Biochemist: The target is a carrier domain-containing protein from Gammaproteobacteria: MGLDAVEFIISIEKHYSITLPDEDLEGLAVVGNFVVYVANACEMQNGNEIEFEEVYETVKCFLYRDFNIPANEINLKSHFVNDLGMG

The starting nanobody, numbered sequentially along its chain, is: QVQLVESGGGSVQAGGSLRLSCAASGSTLSDYTVGWFRQAPGKEREGVAALIVKSDFAYYADSVKGRFTVSLDNAKNTVYLQMNSLKPEDTALYYCAANSRSRPNWFDDKKYDYWGQGTQVTVSA

Structural biologist: All structures and binding outcomes here are computed, and none is measured.

Biochemist: What does F57M do in the nanobody's CDR2?

Structural biologist: F57 lies against target G32, N33, F52 and L76. The replacement is predicted to be very damaging, and the candidate has no reliable binding position. A flexible methionine probably cannot cover this patch as a flat ring does.

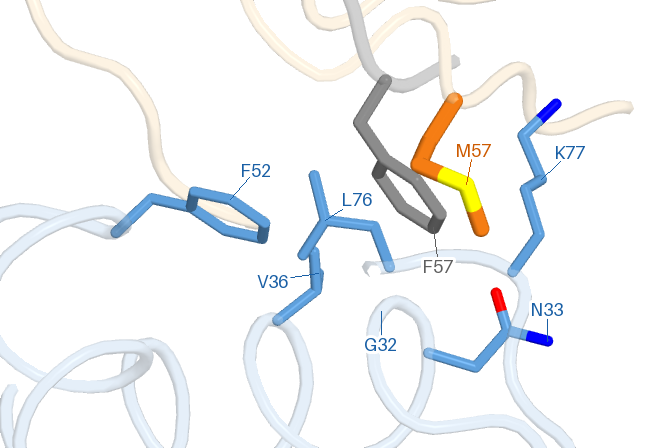
F57M beside target G32, N33, V36, F52, L76 and K77, with the old side chain gray, the new one orange and target residues blue. In every panel, a dashed line is a polar contact in that particular model; only those that persist from model to model count as bonds in the text.

Biochemist: And S102R, in CDR3?

Structural biologist: S102 hydrogen-bonds to target E53 and pairs backbone to backbone with target F52. Arginine is predicted to be tolerated, with no real gain. It forms a salt bridge with E53, perhaps just trading one polar interaction for another.

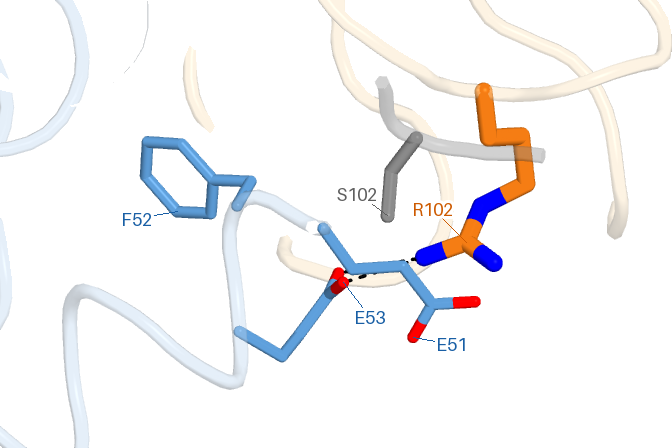
S102R with target E51, F52 and E53.

Biochemist: What about W106Y?

Structural biologist: This CDR3 tryptophan rests on target V36, A39, N40 and F52. The candidate is expected to be a stronger binder and becomes the parent sequence. Tyrosine keeps only V36 and F52, while binder K54 now reaches target E53. The smaller ring may fit more comfortably, though the contacts don't settle why.

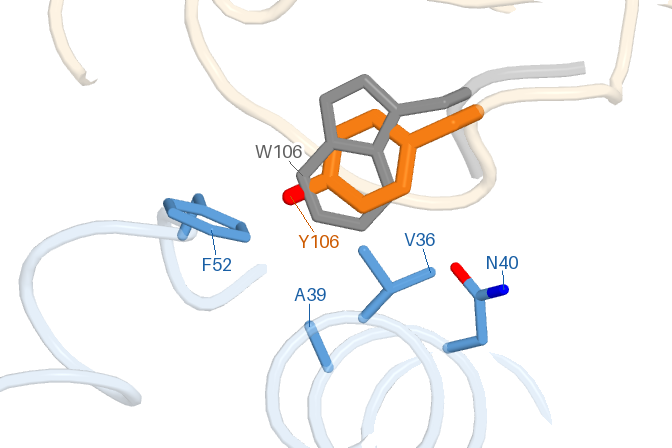
W106Y with target V36, A39, N40 and F52.

Biochemist: With Y106 in place, how does F57G fare?

Structural biologist: F57 now touches target V36 as well as G32, N33, F52 and L76. Glycine scores far below the parent sequence, with no dependable placement on the target. Removing the side chain presumably leaves that patch uncovered.

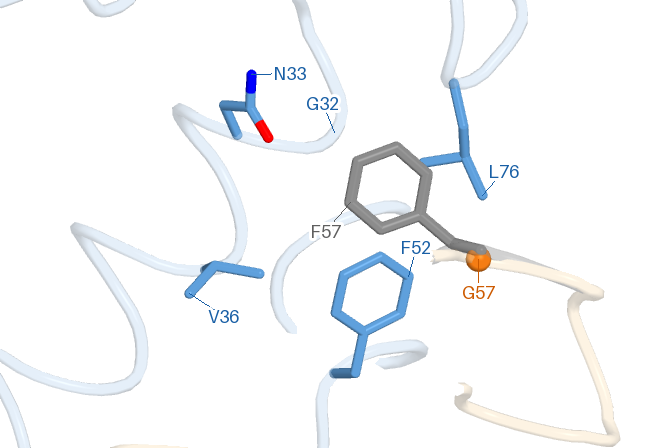
F57G laid onto the earlier design's pose, with target G32, N33, V36, F52 and L76.

Biochemist: What happens with R103Y?

Structural biologist: R103, in CDR3, forms a salt bridge with target E49. The candidate is expected to be a much weaker binder. Tyrosine lies along target E49, I50 and E51, but a neutral ring seems a poor substitute for positive charge beside this acidic loop.

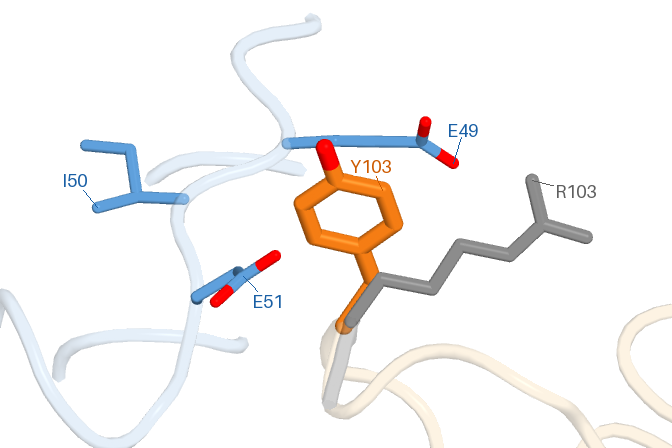
R103Y with target E49, I50 and E51.

Biochemist: And N105Q, further along CDR3?

Structural biologist: N105 only grazes target N40, E43 and M44, yet the replacement is predicted to be damaging. Glutamine just brushes N40, and binder P104 shifts from target N40, E43 and E49 toward V36 and F52. The longer side chain may disturb how the loop sits.

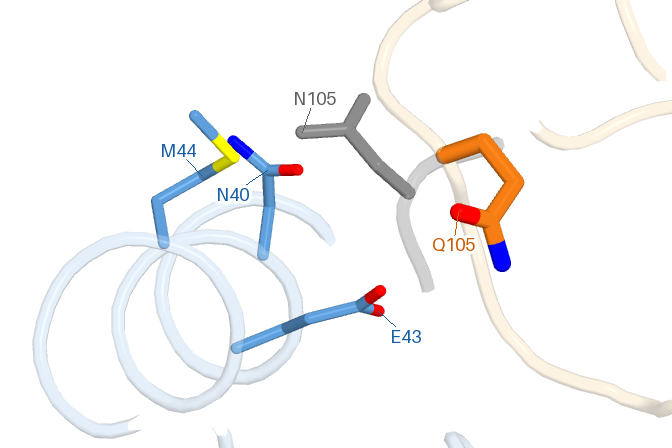
N105Q with target N40, E43 and M44.

Biochemist: What does R103P do?

Structural biologist: It removes the arginine paired with target E49, and the candidate scores far below the parent sequence. Proline makes no lasting contact. As with tyrosine, the lost charge is a likely cause, and proline may also strain the backbone.

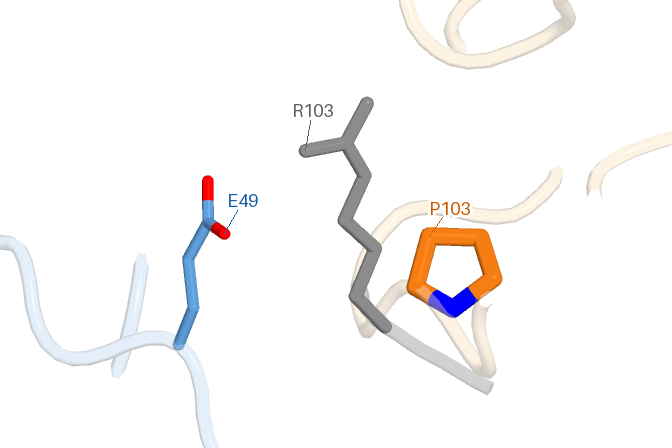
R103P with target E49.

Biochemist: How about F57S?

Structural biologist: The ring spans target G32, N33, V36, F52 and L76. Serine is predicted to be severely damaging, leaving the binding position uncertain. Together with methionine and glycine, this suggests the patch needs a broad, nonpolar face.

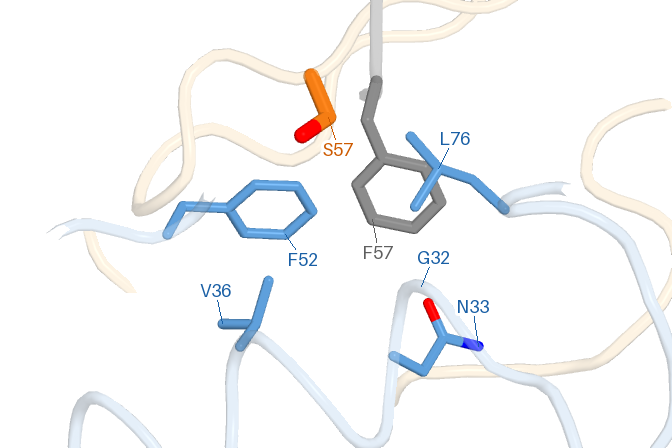
F57S with target G32, N33, V36, F52 and L76.

Biochemist: And S102Y?

Structural biologist: The serine hydrogen-bonds to target E53 and the backbone of target F52. This candidate is expected to be a far weaker binder. Tyrosine leans on target E51, while binder R103 loses its bridge to E49 and binder Y106 leaves F52. Since arginine fits, rigid bulk is a likelier problem than length.

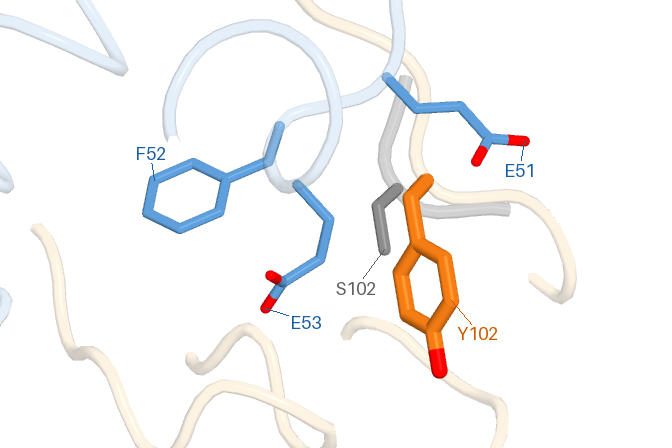
S102Y with target E51, F52 and E53.

Biochemist: What about Y59F, in CDR2?

Structural biologist: Y59 sits against target V36. The replacement is predicted to be advantageous, so the parent sequence now carries W106Y/Y59F. Phenylalanine keeps V36, while binder Y106 gives up target F52 for contact and a backbone hydrogen bond with target N40. Dropping the hydroxyl may suit the nonpolar valine and let neighboring residues settle.

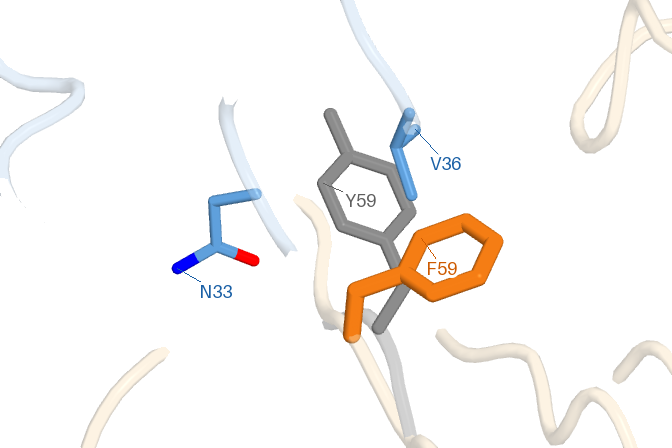
Y59F with target N33 and V36.

Biochemist: How does S102N do on that background?

Structural biologist: Here S102 hydrogen-bonds to target E51 and E53, and to the backbone of target F52. Asparagine scores about level with the parent sequence and is not kept. It makes no persistent contact, and binder R101 and R103 lose their salt bridges. New contacts may compensate: R103 bonds to the backbone of target E49, and binder P104 meets target I50.

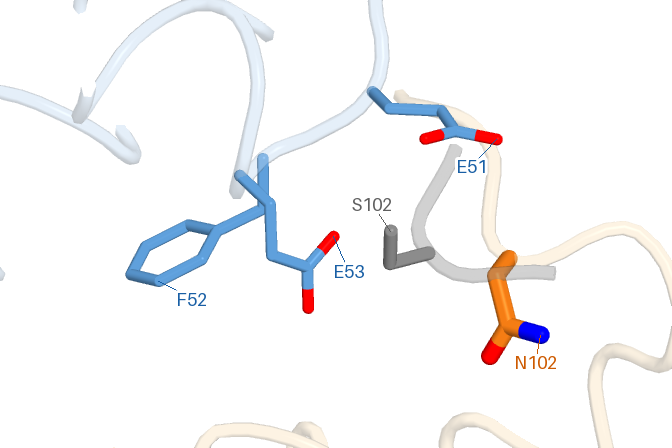
S102N with target E51, F52 and E53.

Biochemist: And K111Y?

Structural biologist: This CDR3 lysine forms salt bridges with target E43 and E49. Tyrosine is predicted to be highly damaging. It offers a hydrogen bond to E43, and binder Y106 loses hold of target N40. A neutral hydroxyl probably cannot replace a positive charge shared between two glutamates.

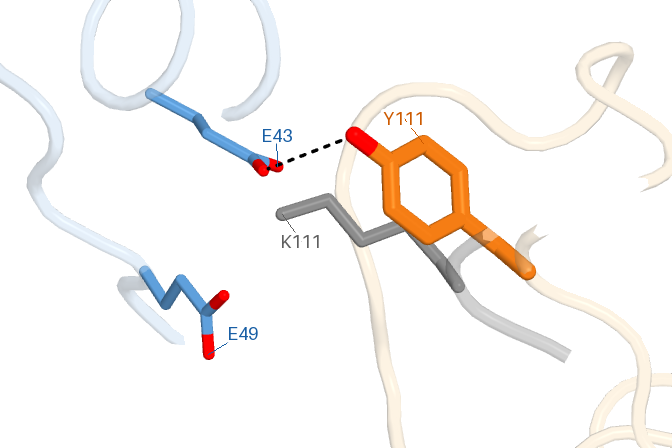
K111Y with target E43 and E49.

Biochemist: What does S55K do in CDR2?

Structural biologist: S55 touches target F52 and hydrogen-bonds to target E53. The candidate is expected to be a weaker binder. Lysine bridges to E53 and touches target F52 and L76, but binder F57 and S102 lose contact with F52, and binder R101 loses target E51. The long side chain may crowd its neighbors out of place.

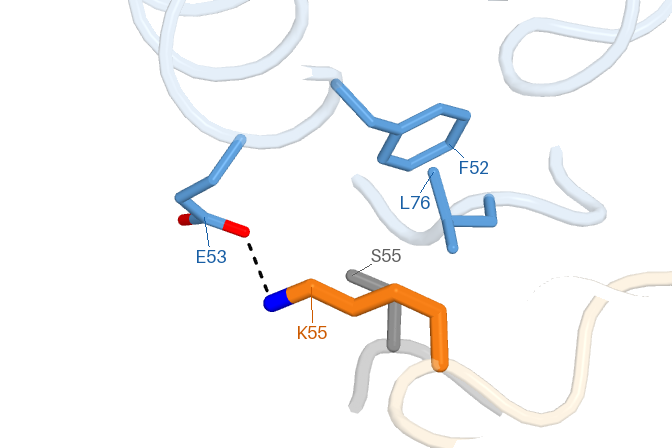
S55K with target F52, E53 and L76.

Biochemist: How about N105F?

Structural biologist: The asparagine has only glancing contact with target N40, E43 and M44. Phenylalanine scores far below the parent sequence. It rests on E43, and binder P104 loses N40, E43 and E49, just as with glutamine. Larger residues here appear to dislodge the proline.

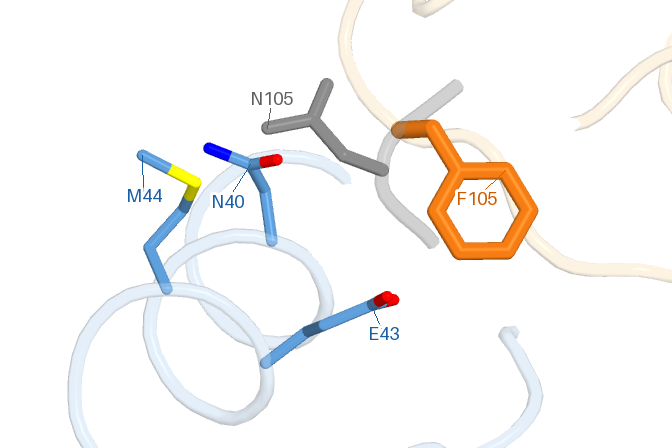
N105F with target N40, E43 and M44.

Biochemist: What happens with P104E?

Structural biologist: P104 nestles among target A39, N40, E43 and E49. Glutamate is predicted to be very damaging, and no trustworthy complex emerges. It would put negative charge beside two glutamates and remove the proline's restraint on the loop.

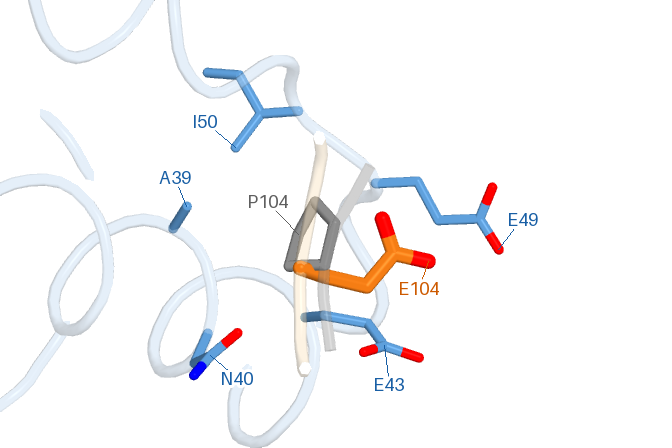
P104E with target A39, N40, E43, E49 and I50.

Biochemist: And the opposite charge, P104R?

Structural biologist: It replaces the same proline against target A39, N40, E43 and E49. This candidate is also expected to be a much weaker binder, with no settled position. Since both charges fare badly, the proline's compact shape and stiffness probably matter more than electrostatics.

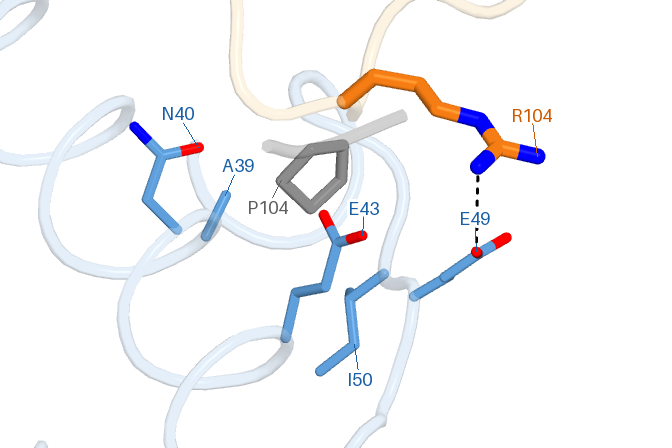
P104R with target A39, N40, E43, E49 and I50.

Biochemist: What about I52F in the nanobody's CDR2?

Structural biologist: Binder I52 touches the target's F52. The candidate scores far below the parent sequence. The new ring reaches target V36 and F52, but binder F57 loses V36, binder S55 loses target F52, and binder R103 loses its bridge to target E49. The ring seems to take space its neighbors need.

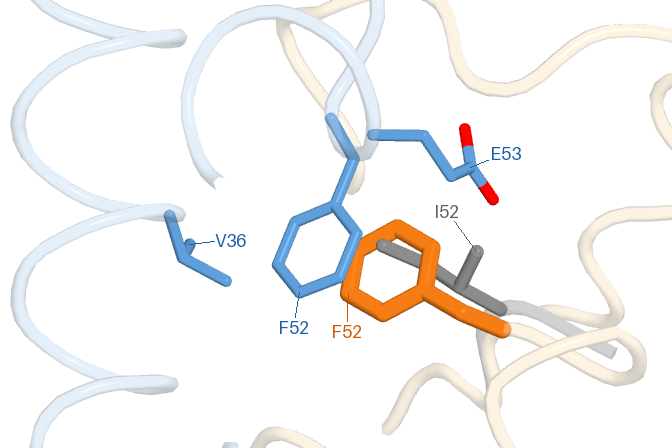
Binder I52F with target V36, F52 and E53.

Biochemist: How does S102R fare with F59 and Y106 present?

Structural biologist: The serine bonds to target E51, E53 and the backbone of F52. Arginine is again predicted to be tolerated without benefit, so serine stays. It bridges to both glutamates, but binder R101 loses E51, suggesting that the two arginines compete for one partner.

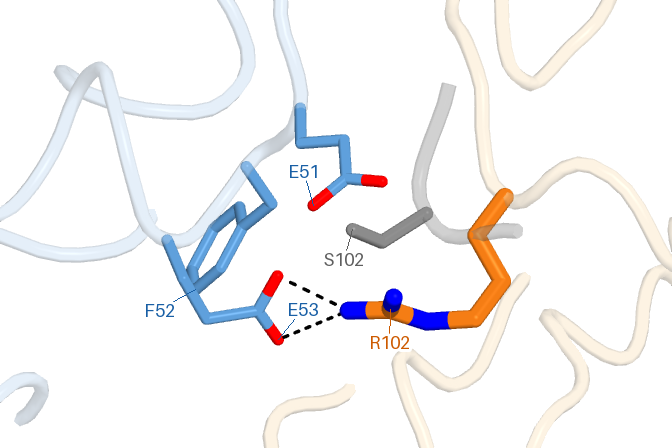
S102R with target E51, F52 and E53, in the design carrying F59 and Y106.

Biochemist: Which design is best overall?

Structural biologist: Y59F/W106Y has a confidently modelled interface and is predicted to bind far better than the starting nanobody: QVQLVESGGGSVQAGGSLRLSCAASGSTLSDYTVGWFRQAPGKEREGVAALIVKSDFAFYADSVKGRFTVSLDNAKNTVYLQMNSLKPEDTALYYCAANSRSRPNYFDDKKYDYWGQGTQVTVSA

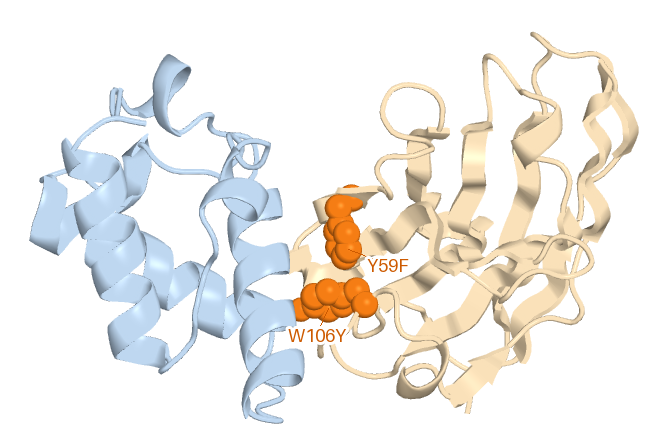
The final complex, with the target pale blue, the binder pale orange and the side chains that differ from the start as orange spheres.

Biochemist: So what does this target want from a binder?

Structural biologist: The predictions favor close-fitting nonpolar side chains around target V36 and F52. That means phenylalanine at binder 57, isoleucine at 52, phenylalanine over tyrosine at 59, and tyrosine over tryptophan at 106. They also favor proline at binder 104, against target A39 and N40, and positive charge at binder 103 and 111, facing target E49 and E43.

Binder 102 accepts serine, asparagine or arginine, but not tyrosine. Avoid enlarging binder 52, 55 or 105, and avoid giving up the ring at 57, the proline at 104 or the charges at 103 and 111. In these models, an added contact or salt bridge is worth little if it displaces those already there.